Reshaping a nanobody against human spectrin beta 5

The target is a segment of human spectrin beta chain, non-erythrocytic 5 (SPTBN5), a member of the spectrin family of cytoskeletal proteins. The site is made mostly of strands and loops, with hydrophobic side chains, a serine-rich stretch and a few charged residues.

Target sequence: TPTMEGSLEFKQHLLPGGRQPSSSSWDSCRGNLQGSSLSLFLDERMAAEKVASIALLDLTGARCERLRGRHGRKHTFSLRLTSGAEILFAAPSEEQAESWWRALGSTAA

Starting nanobody sequence: EVQVVESGGGLVQPGGSLRLSCAASGFTFSNYDYAMGWYRQAPGNQHERVAIITSGGSTYYPDSVKGRFTISRDNAKNTGYLQMNSLKSEDTAVYYCATRVDYTFSGIWDYWGQGTQVTVSS

Folding the sequences together gives this model.
């Protein structure tokens, strides 16, 4: 399984069970895809110290869809987990969004 | 049913201190790999992550609050805390507690509180 890593913005749109978060806006991270797991690190210290990521997402059974630039960002895709949680991601470019979408879709399948 | 409730907000003068609490029910901190975060949102701004504590006790703060804010938790009381010292007017915001209680990470955060207002006014 290919490793993929890079800068992303993210926004948790739905919590597990489809519930709405109390506070929701775009945040920055580094994403790291290893096997069926996507790790999100919120700053350089967290990534450098190799402490637990703020999120370690299990992609088994997940669905990844390209979006049409909704939610105030252009190069976006969504990740719907089997828990019902939905996270929106924005990449720095369309090329990178495509790369993430392909990598995540391959892993979830 | 898991519930998370913030308290401890209020009006305080610049330079003052407040301690926010995040009381959780419906699960036990000691049973799972548990993380807690504090976020704030002022009118017209995006929310800002101000503190993270992991199950192992590691803490993370942005530069805007580092040295002034301290996140902690008391697993016996199912309660987390944000100690805010040397408060400034720019700390005025609604503060939200977020928790992740599921070891098999099913999202970034699992539960959020309703928010508590902190106003720093001279």
């Amino acid at each position: 399984t290919p490793t993929m890593e890079g800068s992303l913005e993210f926004k948790q749109h739905l919590l597990p069970g489809g519930r709405q978060p109390s506070s929701s806006s775009w945040d920055s991270c580094r994403g790291n895809l290893q096997g069926s797991s996507l790790s999100l690190f919120l700053d350089e210290r967290m990534a450098a110290e190799k402490v637990a990521s703020i999120a370690l997402l299990d992609l088994t059974g997940a669905r990844c869809e390209r979006l049409r630039g909704r939610h105030g960002r252009k190069h976006t895709f969504s990740l719907r987990l089997t828990s019902g949680a939905e996270i929106l991601f924005a990449a720095p470019s369309e090329e990178q969004a495509e790369s993430w979408w392909r990598a995540l879709g391959s892993t979830a399948a | 049913e898991v519930q998370v409730v913030e308290s401890g907000g209020g009006l305080v003068q610049p330079g003052g201190s407040l301690r926010l609490s995040c009381a959780a029910s419906g699960f036990t901190f000691s049973n799972y790999d548990y993380a807690m975060g504090w976020y704030r949102q002022a009118p017209g701004n995006q929310h800002e992550r101000v503190a993270i504590i992991t199950s192992g006790g590691s803490t993370y703060y942005p530069d805007s609050v580092k040295g002034r804010f301290t996140i902690s938790r008391d697993n016996a009381k199912n309660t987390g805390y944000l100690q805010m010292n040397s408060l400034k007017s720019e700390d005025t915001a609604v503060y939200y507690c977020a928790t992740r209680v599921d070891y098999t990470f099913s999202g970034i955060w699992d539960y959020w509180g309703q928010g508590t207002q902190v106003t720093v006014s001279s």

Numbering runs sequentially along each chain, without an antibody numbering scheme. Every mutation is in the nanobody, whose variable loops are CDR1, CDR2 and CDR3, and every mutant is made from and compared with the working design, the best so far. All structures and outcomes here are computed, and none has been confirmed by experiment.

The first mutant combines p.Tyr60Asn in CDR2 with p.Trp109Leu in CDR3, and its predicted binding is far weaker. In the starting nanobody, Tyr60 rests against the target's Met46 and Val51, while the backbone of Trp109 hydrogen-bonds to the target's Gln12. The mutant has no reliable pose, so its contacts are unknown and neither mutation can be singled out.

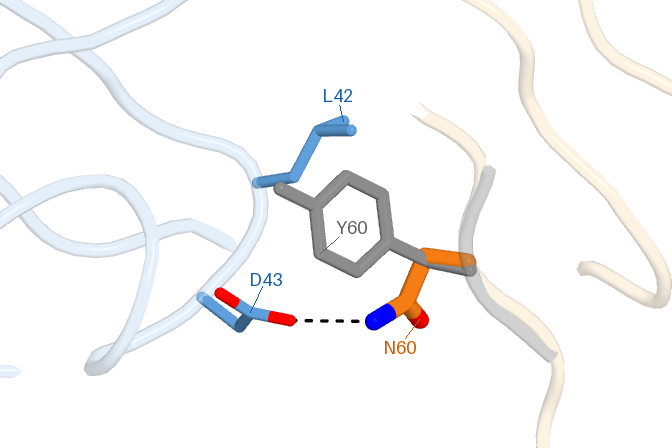
The p.Tyr60Asn site with the old binder laid onto the new pose, showing the old side chain in gray, the new in orange and target Leu42 and Asp43 in blue. Dashes in these pictures mark polar contacts in a single prediction; a bond that most other predictions lack is treated as absent in the text.

Pairing p.Tyr60Asn with p.Val101Tyr in CDR3 is expected to hurt badly. The nanobody's Val101 has no consistent contact with the target, and the mutant cannot be placed with confidence. A bulky ring might disturb the shape of CDR3, but the contacts offer no explanation.

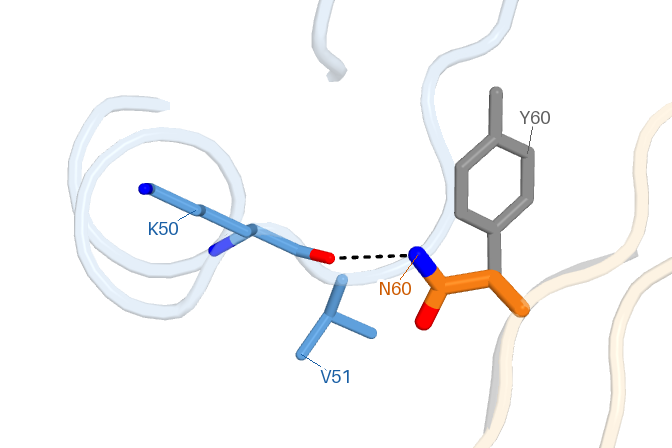
The p.Tyr60Asn site near target Lys50 and Val51, with the old binder overlaid on the new pose.

With p.Tyr60Asn and p.Arg100Tyr together, the nanobody is far less likely to bind, by the model. Arg100 in CDR3 donates a hydrogen bond to the backbone of the target's Ile54, which a shorter, stiffer tyrosine may be unable to reproduce. No dependable pose emerges, and the starting sequence remains the working design.

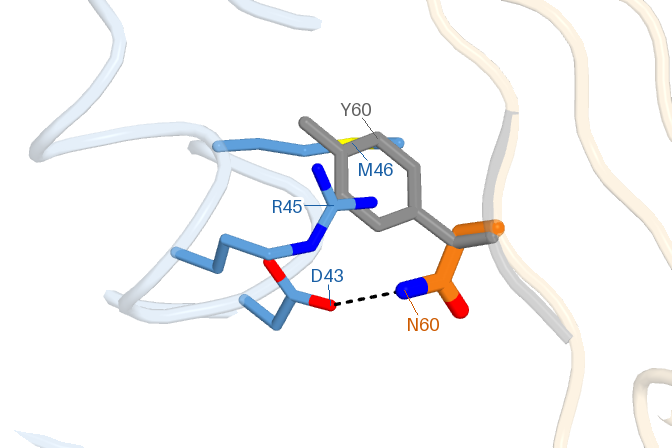
The p.Tyr60Asn site near target Asp43, Arg45 and Met46, with the old binder overlaid on the new pose.

A mutant carrying p.Tyr60Asn and p.Asp102Gly outperforms the working design in silico. The smaller Asn60 sits against the target's Leu42, where tyrosine reached Met46 and Val51. Position 102 in CDR3 has no lasting target contact as either residue, so any effect of losing its charge or adding flexibility would probably be indirect. The credit cannot be divided, and both mutations are carried forward.

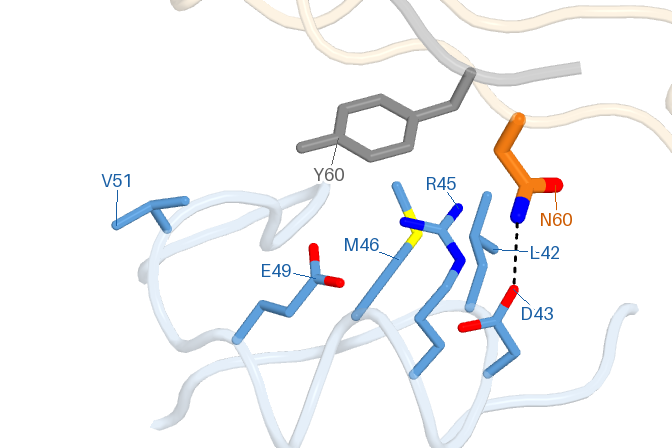
The p.Tyr60Asn mutation among target Leu42, Asp43, Met46 and Val51.

On its own, p.Ser106His in CDR3 has a positive predicted effect. The backbone hydrogen bond to the target's Ser83 survives, and the histidine now also lies against that serine. The larger side chain seems to add contact surface without disturbing the existing bond. His106 joins the working design.

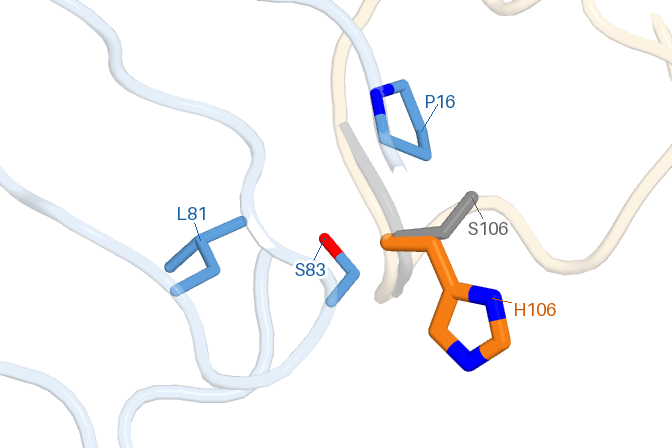
The p.Ser106His mutation beside target Pro16, Leu81 and Ser83.

In CDR2, p.Thr54Tyr leaves predicted binding about the same. Threonine touches the target's Ala52, and tyrosine extends to Met46, Ser53 and Ile54 as well. CDR3 gains some contact too, but the nanobody's Ile52 and Asn60 come away from target Leu42, and Asn60 loses a hydrogen bond to target Asp43. Gains and losses plausibly cancel, and the tyrosine is not kept.

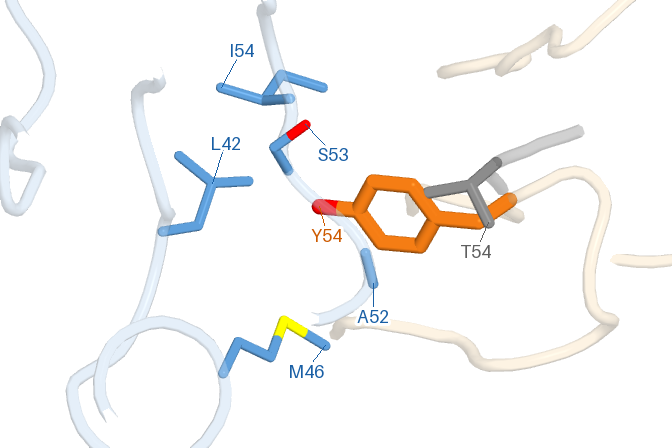
The p.Thr54Tyr mutation with target Leu42, Met46, Ala52, Ser53 and Ile54.

The next mutant combines p.Thr104Lys in CDR3 with two reversions, p.Gly102Asp and p.His106Ser, and the predicted effect is neutral. Lys104 only grazes the target's Leu56, much as threonine does, while Ser106 loses the hydrogen bond and close fit to target Ser83. The contacts do not show why this costs nothing. The working design is unchanged, though Asn60 evidently can be tolerated without Gly102.

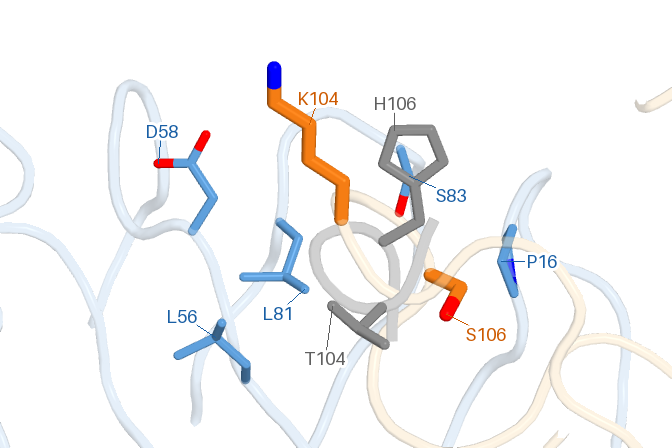
The p.His106Ser and p.Thr104Lys mutations near target Pro16, Leu56, Asp58 and Ser83.

When p.Gly102Asp and p.His106Ser come with p.Gly107Phe, the mutant underperforms severely in silico. Gly107 in CDR3 lies just within reach of the target's Gln12, Ala55, Leu57, Leu81 and Ala85. The same reversions were tolerated in the previous mutant, so a phenyl ring crowding this space is the likeliest cause, although there is no trustworthy pose to inspect.

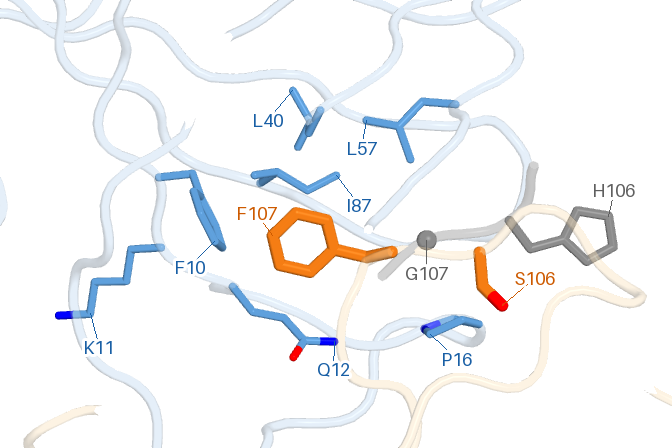
The p.Gly107Phe and p.His106Ser mutations with target Phe10, Gln12, Pro16, Leu57 and Ile87.

Combining p.Arg100Ser with p.Gly102Asp and p.His106Ser makes predicted binding much weaker. The model again fails to settle on a complex. Serine is probably too short to replace arginine's hydrogen bond to the target's Ile54 backbone, which would fit the earlier loss with tyrosine, though neither substitution was made alone.

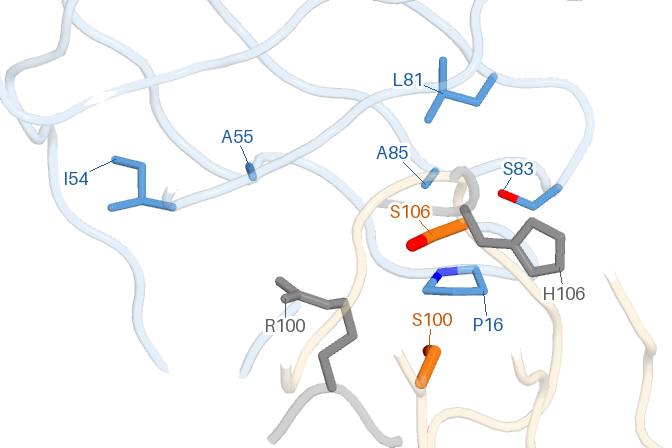
The p.His106Ser and p.Arg100Ser mutations with target Pro16, Ile54, Ala55 and Ser83.

Two CDR2 mutations, p.Thr54Val and p.Ser58Tyr, are together expected to help slightly. Valine swaps threonine's hydroxyl for a methyl group, keeping contact with the target's Ala52 and adding its Ile54. Tyr58 lies against target Met46 and Ala52, where serine only brushed Ala52. More nonpolar surface suits this patch, but losses elsewhere, including hydrogen bonds to target Ser25 and Asp43, may limit the gain. Both mutations are kept.

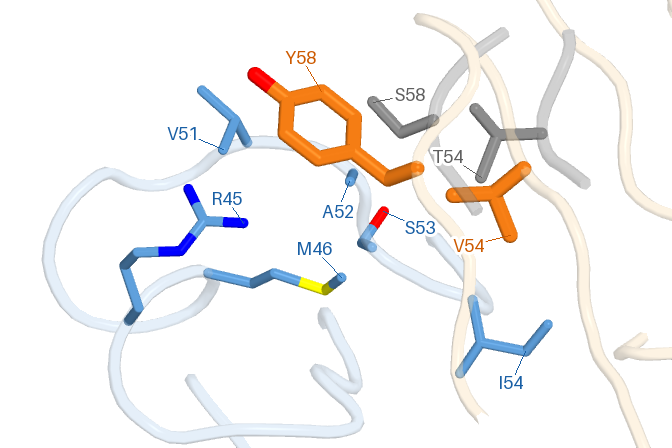
The p.Thr54Val and p.Ser58Tyr mutations beside target Met46, Ala52 and Ile54.

Applying p.Val54Thr, p.Tyr58Ser and p.Gly102Asp has a negative predicted effect. Thr54 no longer reaches the target's Ile54 and Ser58 lets go of its Met46, although the nanobody's His47 regains a backbone hydrogen bond to target Ser25. This supports the value of the nonpolar CDR2 contacts, with the caveat that Asp102 could also contribute.

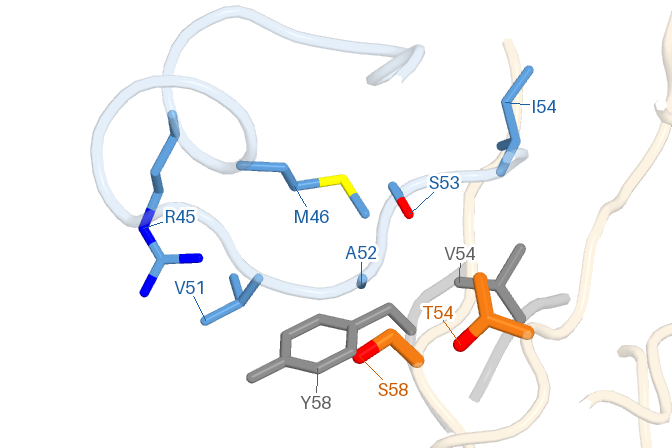
The p.Val54Thr and p.Tyr58Ser mutations beside target Met46, Ala52 and Ile54.

The single CDR3 mutation p.Ile108Gly makes the nanobody far less likely to bind, by the model. Ile108 nestles among the target's Phe10, Ile54 and Ile87 while its backbone hydrogen-bonds to target Gln12. Glycine removes the hydrophobic side chain and loosens the backbone, and no convincing pose remains. With nothing else changed, this is good evidence that Ile108 anchors the modelled interface.

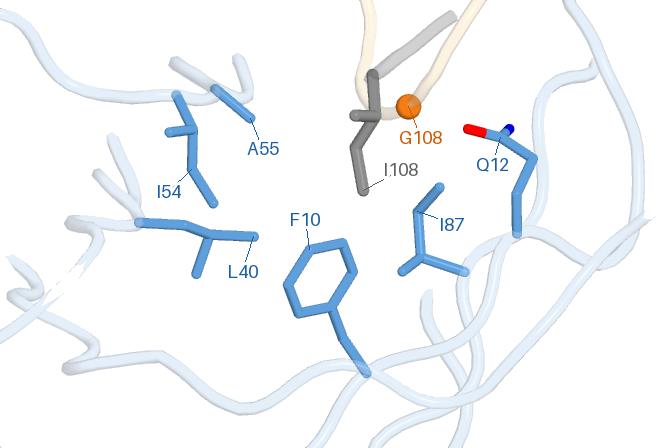
The p.Ile108Gly mutation among target Phe10, Gln12, Ile54 and Ile87.

With p.Tyr34Met, p.His106Arg and p.Gly107Ala, predicted binding is stronger. Arg106 retains histidine's contacts with the target's Ser83, and both it and Ala107 now lean on target Pro16, whose nonpolar ring suits a methyl group or the aliphatic stem of arginine. Neighbouring Ile108 picks up target Leu40 and Ala55. Position 34 in CDR1 has no stable target contact before or after, but an indirect role cannot be excluded. All three mutations enter the working design.

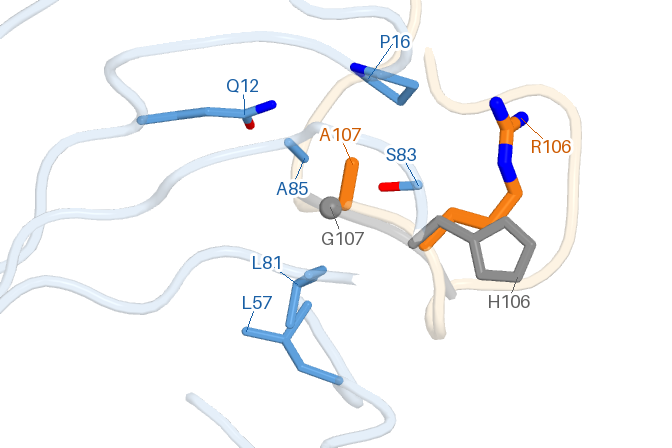
The p.His106Arg and p.Gly107Ala mutations near target Gln12, Pro16 and Ser83.

A mutant with p.Val101Gly and p.Phe105Tyr, both in CDR3, performs about the same in silico. Position 101 still makes no regular contact. Tyr105 lies against the target's Leu56 and Asp58 as phenylalanine does, keeping the backbone-to-backbone hydrogen bond with Asp58 but not the one with Leu56. The added hydroxyl appears to offer little, and neither mutation is retained.

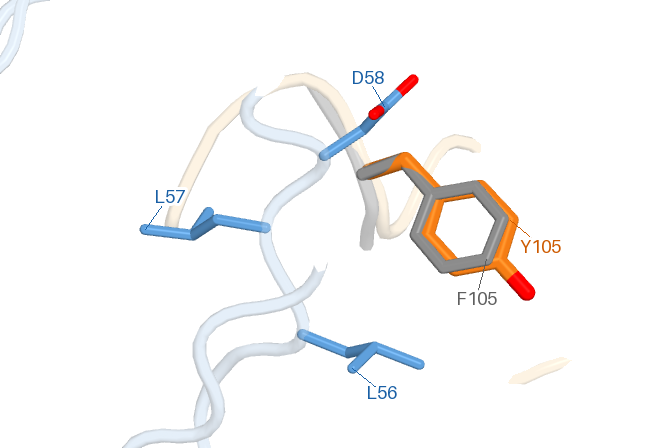
The p.Phe105Tyr mutation alongside target Leu56, Leu57 and Asp58.

Together, p.Thr28Ser in CDR1 and p.Gly102Asp are expected neither to help nor to hurt. Neither position engages the target steadily in either form, and packing shifts only modestly around the nanobody's Phe105 and Ile108. The working design keeps Thr28 and Gly102, but the glycine looks dispensable in this setting.

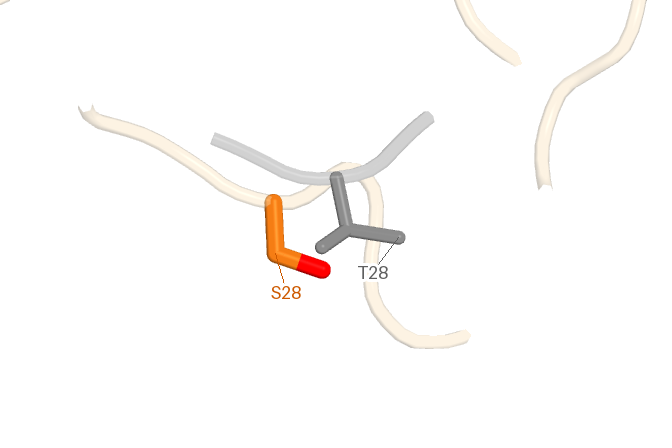
The p.Thr28Ser mutation, with no target residue close enough to draw.

The CDR3 pair p.Arg100Val and p.Thr104His underperforms in silico. Valine cannot donate a side-chain hydrogen bond, and the link from position 100 to the target's Ile54 backbone disappears. His104 hydrogen-bonds to the target backbone at Ile54, Ala55 and Leu56, where threonine reached only Leu56. Those additions apparently fail to make up for the missing arginine and for contacts lost elsewhere, so the pair is dropped.

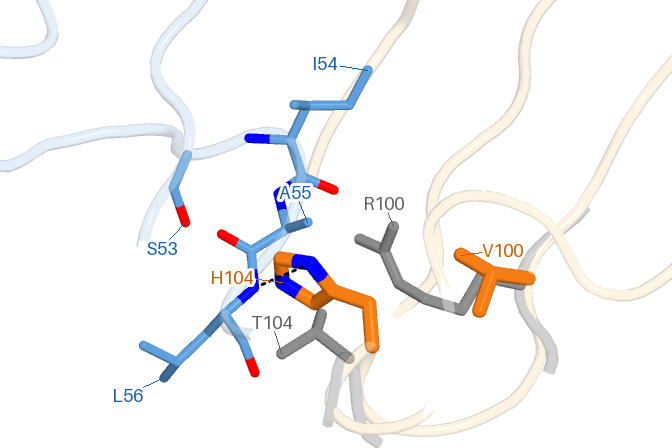
The p.Thr104His and p.Arg100Val mutations along target Ser53, Ile54, Ala55 and Leu56.

Tested alone, p.Phe105Tyr leaves the nanobody about as likely to bind, by the model. Tyrosine preserves the packing against target Leu56 and the backbone bond with target Asp58, while giving up the Leu56 hydrogen bond and the Asp58 packing. Elsewhere, the nanobody's Tyr58 gains contact with target Met46. Either aromatic ring seems adequate, and Phe105 stays.

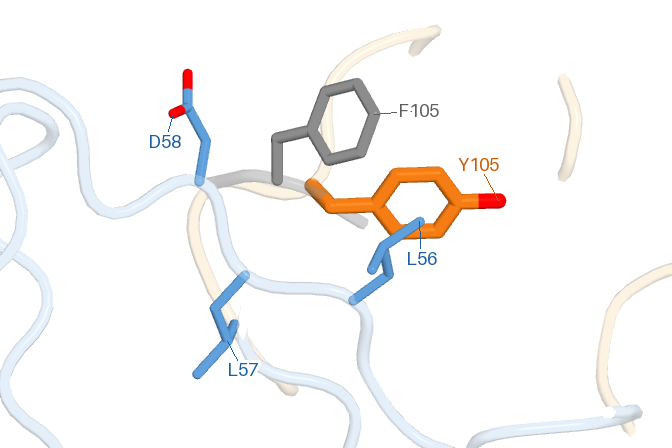
The p.Phe105Tyr mutation next to target Leu56, Leu57 and Asp58.

For p.Asn31Thr in CDR1 with p.Ile52Thr in CDR2, the predicted effect is slightly positive. Ile52 only skims the target's Leu42 and Ile54, whereas the smaller threonine settles against Ile54. Position 31 has no persistent contact either way. In the framework, Tyr39 gains packing with target Ser23 and Ser25, and Arg49 with target Asp27, while the nanobody's His47 and Ile108 give up some contact. A subtle reseating may explain the small gain, and both mutations are carried forward.

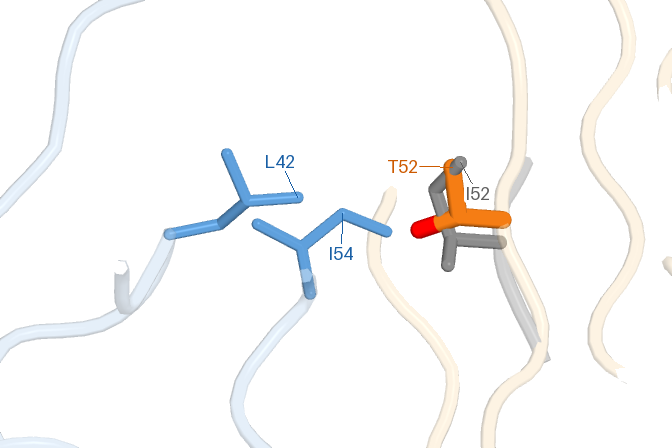
The p.Ile52Thr mutation near target Leu42 and Ile54.

Introducing p.Ala107Trp makes predicted binding far weaker. Alanine touches just the target's Pro16, while tryptophan also meets its Gln12, Leu57, Leu81, Ala85, Glu86 and Ile87. Contacts shift elsewhere too, with gains at the nanobody's His47, Thr52 and Asn60 and losses at its Tyr39, Arg49 and Val54. These do not explain so large a drop, but the earlier phenylalanine result suggests that a big ring at 107 strains the fit. Alanine stays.

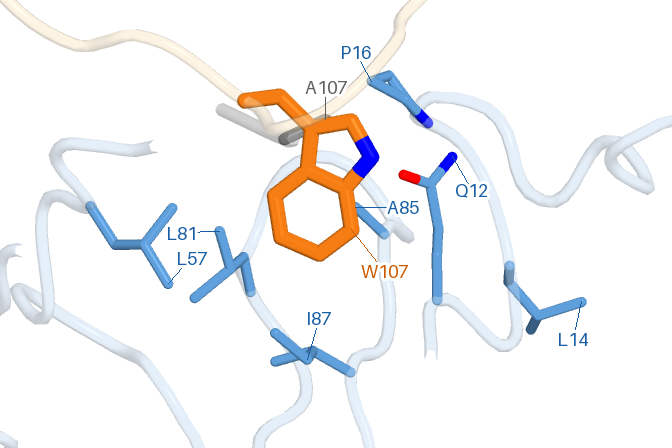
The p.Ala107Trp mutation among target Gln12, Pro16, Leu57, Leu81, Ala85 and Ile87.

The best design overall carries p.Asn31Thr, p.Tyr34Met, p.Ile52Thr, p.Thr54Val, p.Ser58Tyr, p.Tyr60Asn, p.Asp102Gly, p.Ser106Arg and p.Gly107Ala. It far outperforms the starting nanobody in silico, and its interface is predicted with confidence.

Final nanobody sequence: EVQVVESGGGLVQPGGSLRLSCAASGFTFSTYDMAMGWYRQAPGNQHERVATIVSGGYTNYPDSVKGRFTISRDNAKNTGYLQMNSLKSEDTAVYYCATRVGYTFRAIWDYWGQGTQVTVSS

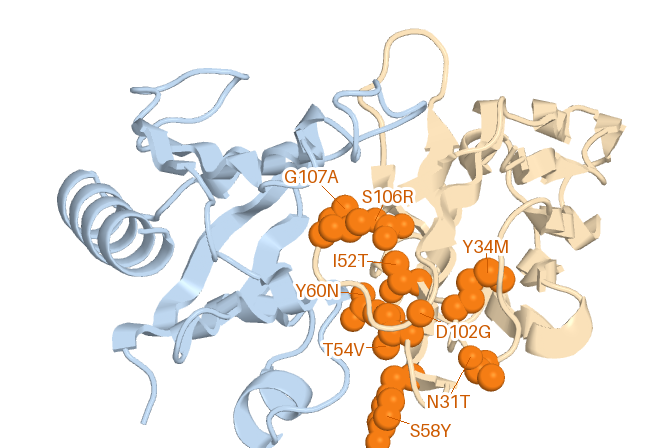
The whole final complex, with the target in pale blue, the nanobody in pale orange and side chains that differ from the start as orange spheres.

Against this target, the predictions favor a CDR3 that combines hydrophobic anchoring with backbone hydrogen bonds. Ile108 supplies the anchor against the target's Phe10 and Ile87, while the loop's backbone bonds to target Gln12, Arg19, Asp58 and Ser83. The nanobody's position 100 appears to need arginine's long hydrogen-bond donor, since every mutant replacing it fares worse, although always alongside other mutations. Position 105 accepts phenylalanine or tyrosine, 106 does well with histidine or arginine against target Ser83, and 107 suits a small residue beside target Pro16.

In CDR2, the predictions modestly favor Val54 and Tyr58 over the target's Met46, Ala52 and Ile54, along with the compact Thr52 and Asn60. Framework residues Tyr39, His47, Tyr96 and Trp112 cover the target's serine-rich loop, and Arg49 forms a salt bridge with target Asp27, though none of these framework positions is tested by mutation. The changes to avoid in the nanobody are stripping the side chain from 108, replacing Arg100 and putting a large aromatic ring at 107, however much extra contact that ring appears to make.